# Mutating a minibinder against staphylococcal immunodominant antigen B

The target was immunodominant antigen B from Staphylococcus.

Target sequence: MKKFAKAMVVGGITLGTVLGFNVTEHNGVSNEAHAQTQTSQGYHYHYQGYTKSGGEFVLNHTFYKALKAGNVTFNGIKVNDQYQNGTSTTTKYDQTFNQVKGNTAAMIDFKVAPKKVSLEQVKDVYGDHYQYQQPLSKKQADKTEGLYGYTVGKGHITFHVTDGYVDHVTVS

Starting binder sequence: DEVERLESKLGDTDTTLEIRDGLAYLRLVSENSEIEIIVPVNADSNQIYLAVREALNKHPEFKEYFHIIYRVLFLQLKQ

Co-folded model of the target and the binder:
Amino acid sequence: MKKFAKAMVVGGITLGTVLGFNVTEHNGVSNEAHAQTQTSQGYHYHYQGYTKSGGEFVLNHTFYKALKAGNVTFNGIKVNDQYQNGTSTTTKYDQTFNQVKGNTAAMIDFKVAPKKVSLEQVKDVYGDHYQYQQPLSKKQADKTEGLYGYTVGKGHITFHVTDGYVDHVTVS
Amino acid sequence: DEVERLESKLGDTDTTLEIRDGLAYLRLVSENSEIEIIVPVNADSNQIYLAVREALNKHPEFKEYFHIIYRVLFLQLKQ
């Protein structure tokens, strides 16, 4: 009987794929991600292009689930804190990658468009269990400013917020 | 160079950043522990990452703050 062979194929190889993406093509190139699938091995999300003219993809629930599974890719580079064997910084499009080795990196830093992603939208998707850091130049917390860090399963995302809107993101 | 000093809080942890002699000194002080992370002001993001990782490997009580600490340094040094 082929039970073990089928189980090994299902466990390691068989993937269910749900394709979805938003594509924005403009002067200066602004971009959307290709939403990728839920599978028996987890969700995947592949982002292509520039981020500084957009950023709404971080609110996408498929992105959130892929982040939770440690399966996000930016412009062909897979990003997760587990990939700590690199030694270089690489800039690709308008994004900075840390600990780059081949097609993996431990961390990515990128800017997003002003007033596109609000702190309230972030909280709606990521919840209320964040680490908050006020700006170092401030003695009193103003919760419309600062860093909002989220641990999401195997992933981590930190939002830099100014006047209630995200302007910079770190993913690892 | 002139000493620059910034202060804030990270949860219940007092956070200070001092810049002197081409180095940034980030200190985090809680009730029972403190750490100091030192990087050149011209450090690239990889150097910042490695410095924070090394410091937090020695101080696991601050491990949950890794990404915030990294981002604080990144924002202050690479703005």

Nothing here was measured: all structures and outcomes came from computational prediction.

## Round 1

Two binder mutations came together: arginine 53 to isoleucine and tyrosine 70 to proline. Arg53, in the first helix, had hydrogen-bonded to target Gln84. Tyr70, in the second, had hydrogen-bonded to target Asn98 and Asp109 and rested against Met107.

The pair was predicted to impair binding severely, and the starting design remained the parent sequence. No reliable binding mode emerged. Proline lacks a backbone NH and disrupts helices, making it a plausible but untested culprit.

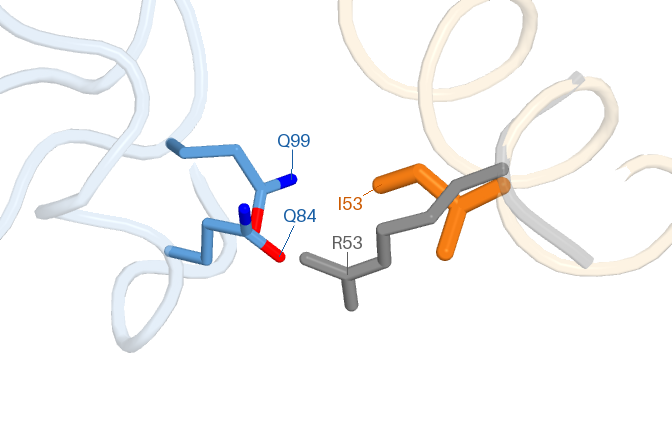
Arginine 53 to isoleucine, overlaid on the parent pose near target Gln84 and Gln99, with the old side chain gray, the new one orange and target residues blue. Here and below, any dashes link polar atoms that lie close in one sampled model; the discussion ignores those that don't recur across predictions.

## Round 2

The next mutations were serine 45 to tyrosine and tyrosine 70 to glutamine. Both original side chains, one from each binder helix, had hydrogen-bonded to target Asn98.

By the model, this variant was far less likely to bind, and it was dropped. Its placement was uncertain. Added bulk at 45 or the missing ring at 70 could have been responsible.

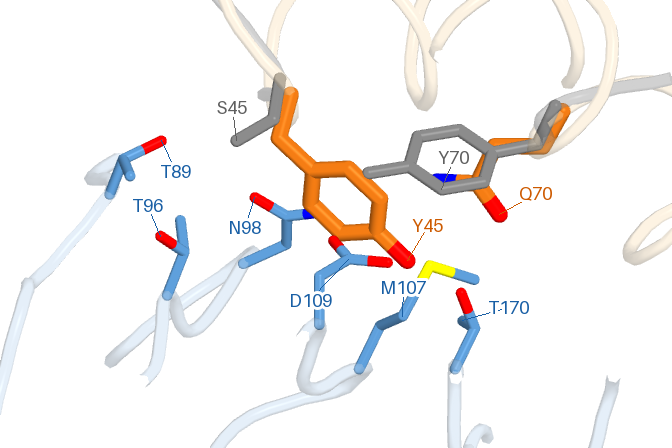
Serine 45 to tyrosine and tyrosine 70 to glutamine, overlaid on the parent pose near target Asn98, Met107 and Asp109.

## Round 3

A single mutation, tyrosine 70 to arginine, replaced the binder ring that lay against target Met107 and Asp109.

This was expected to reduce affinity sharply and was not kept. Arginine could in principle have paired with Asp109, yet no convincing complex formed. With proline and glutamine, it suggested that the site favored a rigid ring bearing a hydroxyl.

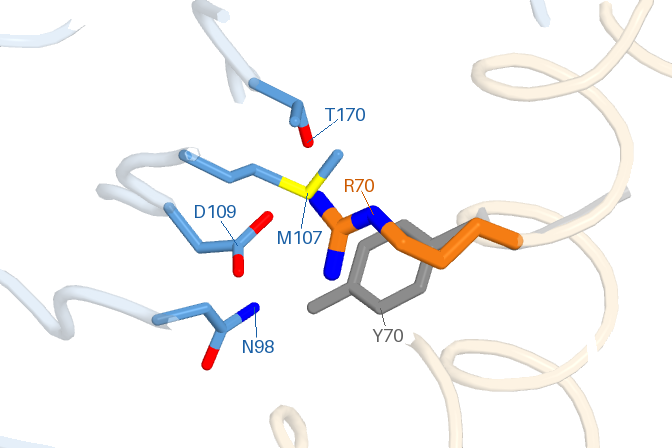
Tyrosine 70 to arginine, overlaid on the parent pose near target Asn98, Met107 and Asp109.

## Round 4

The mutation tyrosine 65 to leucine altered a binder loop residue that had leaned on target Gln131.

It was predicted to destabilize the complex, so the parent sequence stood. The model could not place the variant reliably. A flat ring may have covered the glutamine better than branched leucine could.

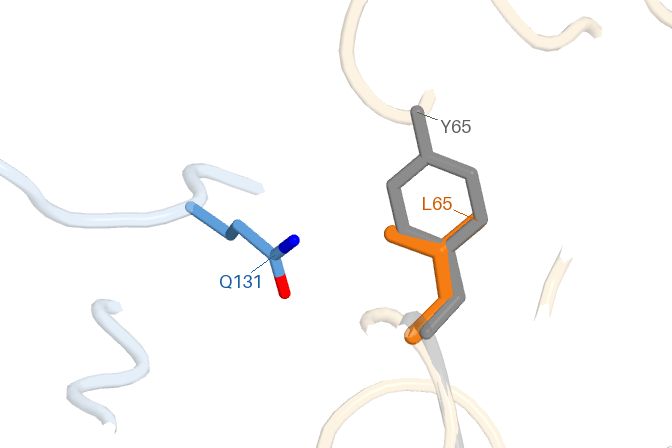
Tyrosine 65 to leucine, beside target Gln131.

## Round 5

The binder's second helix received histidine 67 to threonine and arginine 71 to lysine. His67 had touched target His156 and hydrogen-bonded to Ser172. Arg71 had formed a salt bridge with target Asp109, hydrogen-bonded to His168 and Thr170, and lain along Leu147 and Thr158.

Together they were predicted to diminish binding greatly and were discarded. Although lysine preserved the charge, no dependable pose remained. Threonine's poor helix propensity might have contributed, but the effects could not be separated.

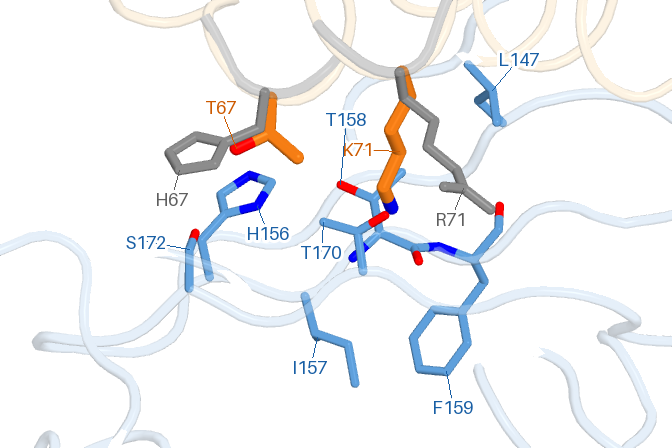
Histidine 67 to threonine and arginine 71 to lysine, overlaid on the parent pose near target Leu147, His156, Thr170 and Ser172.

## Round 6

This round combined arginine 53 to alanine with arginine 71 to tyrosine, replacing the binder's partners for target Gln84 and for the patch around Asp109 and Thr170.

The combination was predicted to improve binding and became the parent sequence. Ala53 made no lasting target contact. Tyr71 lay against target Leu147, Thr158 and Thr170 and hydrogen-bonded to His168 and the Val169 backbone. Elsewhere, binder Lys9 gained a backbone hydrogen bond with target Gln134, and binder Thr15 bonded to Gln133. The salt bridge thus appeared dispensable, although neither mutation could be credited alone.

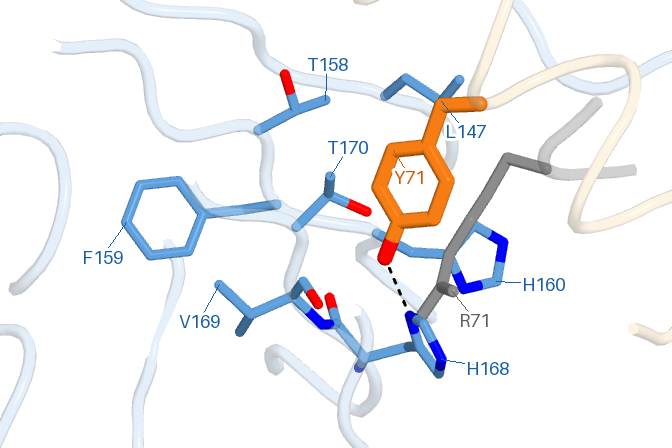
Arginine 71 to tyrosine, among target Leu147, Thr158, His168, Val169 and Thr170.

## Round 7

The mutations were phenylalanine 62 to isoleucine and phenylalanine 66 to tyrosine. Binder Phe62, in a loop, had made no persistent target contact, while Phe66, in the second helix, had grazed target Met107.

A large loss of affinity was expected, and both were set aside. The docking became uncertain, which such sparse contacts did not explain. The phenylalanines may have supported the binder's own fold.

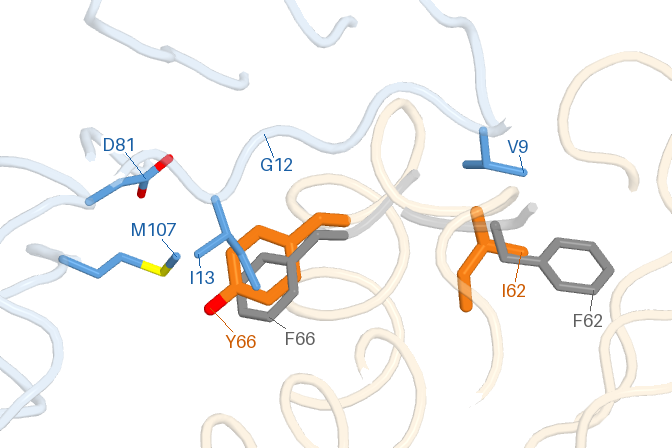
Phenylalanine 62 to isoleucine and phenylalanine 66 to tyrosine, overlaid on the parent pose near target Ile13, Asp81 and Met107.

## Round 8

The mutation histidine 59 to tyrosine changed a binder loop residue with no regular partner on the target.

The model judged the variant much less likely to bind, leaving the parent sequence unchanged. No trustworthy pose was found, and the contacts offered no reason.

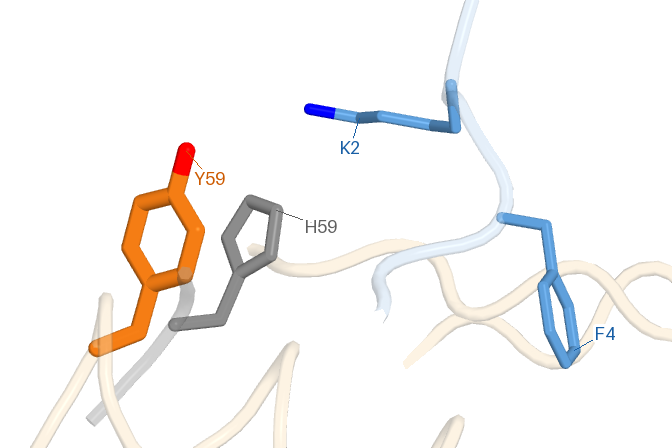
Histidine 59 to tyrosine, with target Lys2 and Phe4.

## Round 9

Here phenylalanine 66 to isoleucine was made alone, at the binder position that brushed target Met107.

It was predicted to destabilize the complex strongly and was not retained. With no well-defined pose, hydrophobicity alone seemed insufficient. Phenylalanine's particular shape may have mattered, and β-branched isoleucine also suits helices less well.

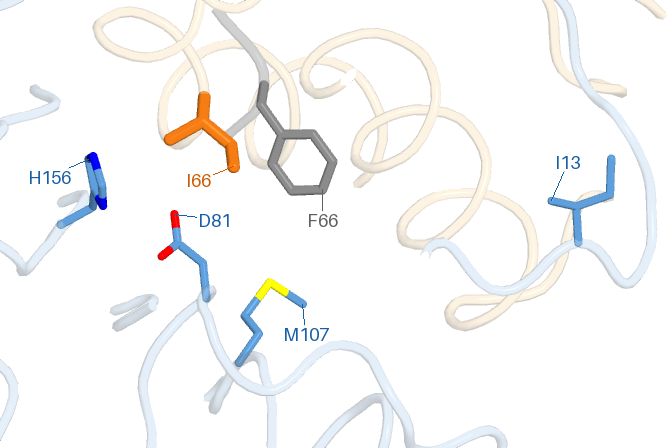
Phenylalanine 66 to isoleucine, near target Asp81, Met107 and His156.

## Round 10

The binder received asparagine 32 to tyrosine and asparagine 46 to threonine. Asn32, in a loop, had lacked stable target contacts. Asn46, in the first helix, had hydrogen-bonded to target Thr87, Thr89 and Gln99 and nestled against Ser88.

These mutations were predicted to impair binding heavily and were abandoned. The binder found no settled position. Threonine probably could not reproduce the amide's hydrogen bonds, though Tyr32 may have contributed.

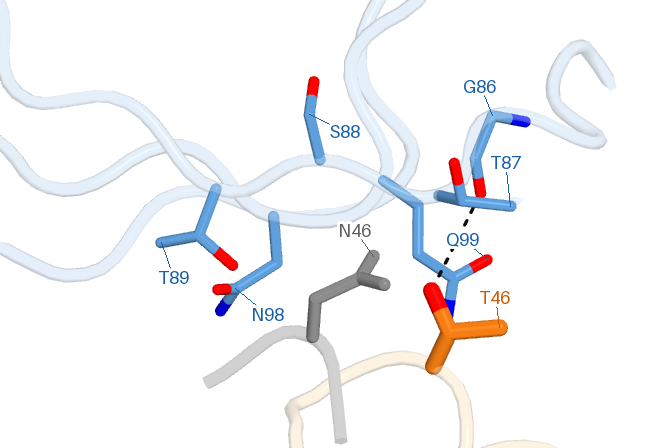
Asparagine 46 to threonine, beside target Thr87, Ser88, Thr89 and Gln99.

## Round 11

The mutation isoleucine 68 to valine shortened a side chain in the binder's second helix that had pressed against target Gln133.

Losing one methylene group was expected to reduce affinity drastically, so Ile68 stayed. No credible complex was modelled. Close packing here may have required isoleucine's full reach.

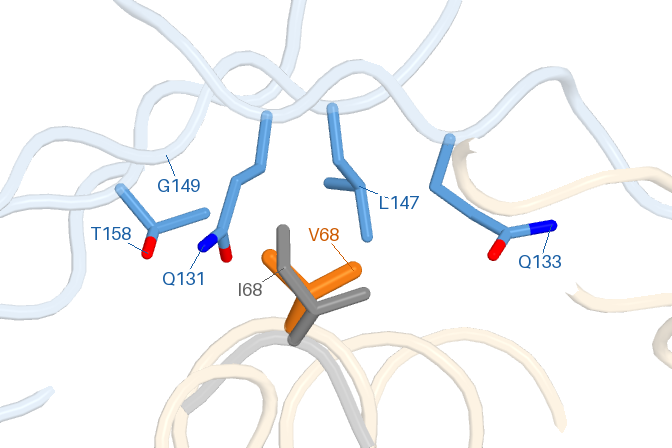
Isoleucine 68 to valine, near target Gln131, Gln133 and Leu147.

## Round 12

The mutation tyrosine 71 to serine removed the binder ring spanning target Leu147, Thr158, His168, Val169 and Thr170.

It was predicted to boost binding greatly, and the variant became the parent sequence. Ser71 touched target Leu147 and hydrogen-bonded to Thr170. Farther away, binder Asp44 gained a hydrogen bond to target Thr89, and binder Asn46 packed against that threonine too. Serine was smaller than arginine, lysine or tyrosine, and perhaps let the binder seat better while still supplying a polar partner.

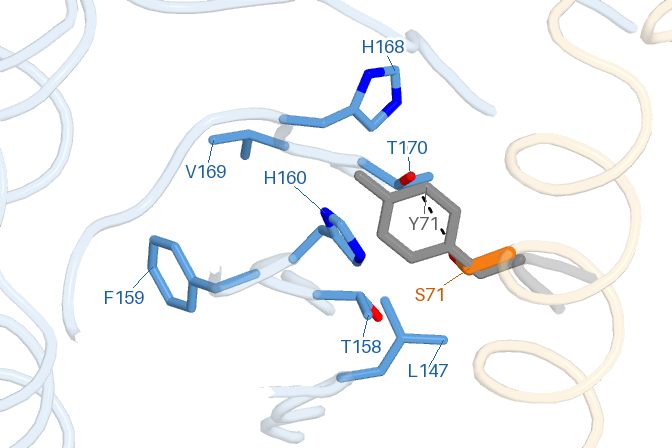
Tyrosine 71 to serine, among target Leu147, Thr158, His168 and Thr170.

## Round 13

Next came leucine 6 to methionine and phenylalanine 66 to valine. Leu6, in the binder's first strand, had packed against target Leu136, and Phe66 against target Met107.

Binding was predicted to diminish steeply, and neither mutation was carried forward. The pose was unreliable. Valine's result echoed isoleucine's at 66, so the methionine's effect remained unknown.

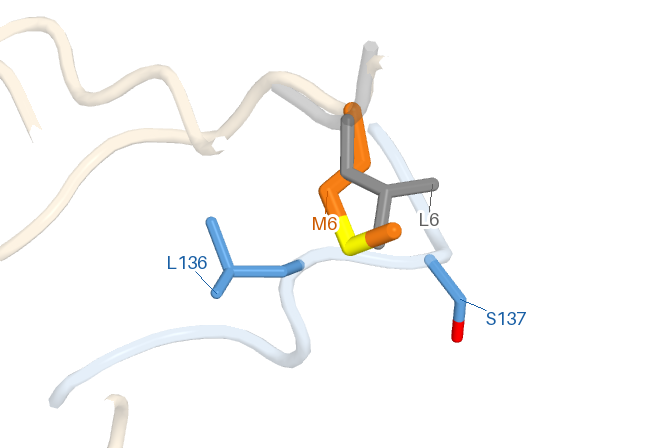
Leucine 6 to methionine, overlaid on the parent pose beside target Leu136 and Ser137.

## Round 14

This round paired leucine 50 to isoleucine with histidine 67 to alanine. Binder Leu50 had skimmed target Gln99, while His67 now hydrogen-bonded to target Asp81 and touched His156.

The variant was less likely to bind, by the model, and was passed over. Ile50 still only skimmed Gln99. Ala67 kept the His156 contact but lost Asp81, and binder Asp44 lost its bond to target Thr89. Despite gains elsewhere, the missing imidazole was a plausible cause, though it was not isolated.

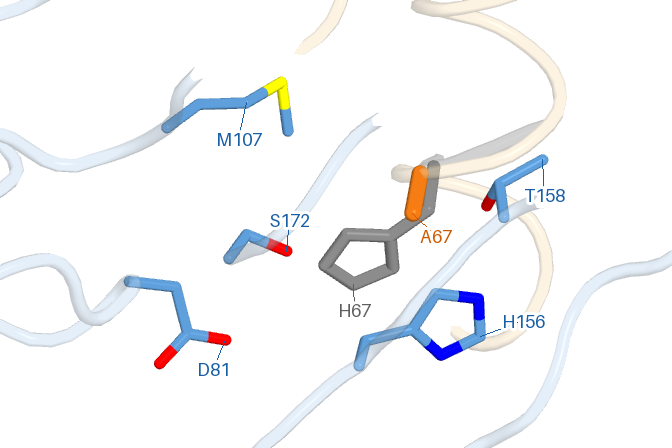
Histidine 67 to alanine, near target Asp81, Met107 and His156.

## Round 15

The mutation leucine 10 to asparagine made a residue in the binder's first strand polar. The leucine had rested on target Gln133.

The change was predicted to impair binding, and the parent sequence was retained. Asn10 still touched Gln133 and added a hydrogen bond to the target's Tyr132 backbone. However, binder Ser8 lost its bonds to the backbone of target Gln134 and Pro135, and binder Lys9 lost one to Gln133. The new bond apparently came at its neighbors' expense.

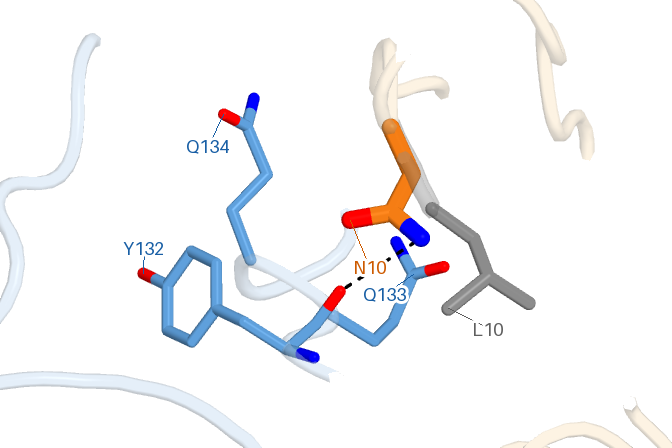
Leucine 10 to asparagine, beside target Tyr132, Gln133 and Gln134.

## Round 16

The mutation serine 8 to glycine removed a side chain from the same binder strand. Ser8 had hydrogen-bonded to target Gln133 and the backbone of Gln134 and Pro135, and touched Leu136.

This was expected to enhance affinity and was adopted. Gly8 made only glancing contact with those residues, but binder Ile68 gained packing against target Tyr132 and Leu147. Removing the side chain may have allowed a closer fit nearby.

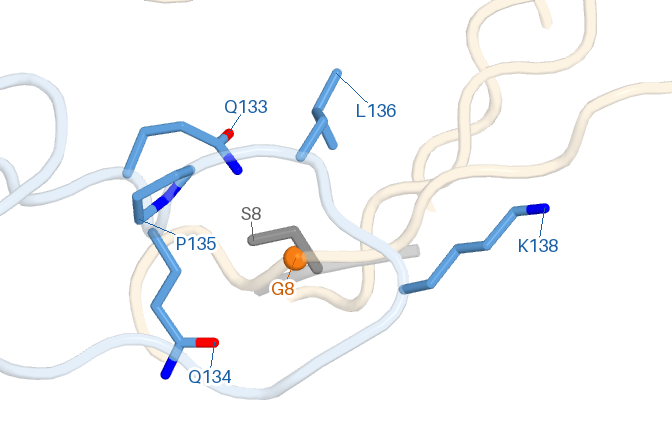
Serine 8 to glycine, beside target Gln133, Gln134, Pro135 and Leu136.

## What the predictions favored

The best design carried serine 8 to glycine, arginine 53 to alanine and arginine 71 to serine. Its interface was modelled with confidence, and it was predicted to bind far better than the starting design.

Final binder sequence: DEVERLEGKLGDTDTTLEIRDGLAYLRLVSENSEIEIIVPVNADSNQIYLAVAEALNKHPEFKEYFHIIYSVLFLQLKQ

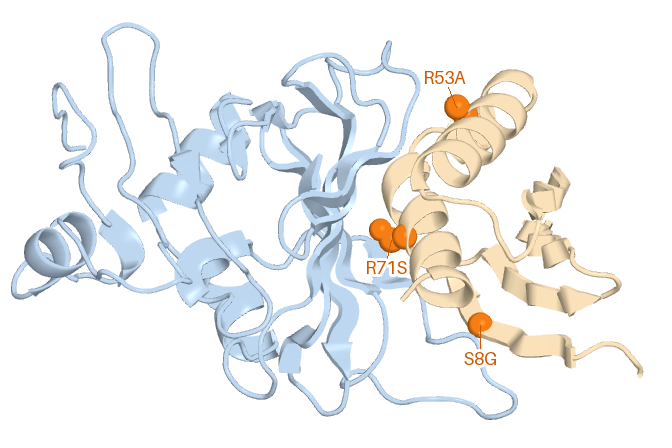
The final complex, with the target pale blue, the binder pale orange and side chains differing from the start as orange spheres.

The predictions favored a binder whose second helix carried much of the interface: Phe66 against target Met107, Tyr70 bonding to Asn98 and Asp109, and full-length Ile68 against Gln133 and Leu147. An aromatic Tyr65 suited target Gln131. Binder His67 and Asn46 supplied polar partners for target Asp81 and the Thr87 and Gln99 region, although both were mutated only alongside other residues.

Small residues were favored at binder positions 71, with a hydroxyl for target Thr170, and 8, where the strand ran beside target Gln133 to Leu136. Nonpolar leucine was preferred at 10, and alanine was tolerated at 53. The predictions argued against replacing the rings at 65, 66 and 70, shortening Ile68, or assuming that a residue without steady target contacts, such as His59, was free to change.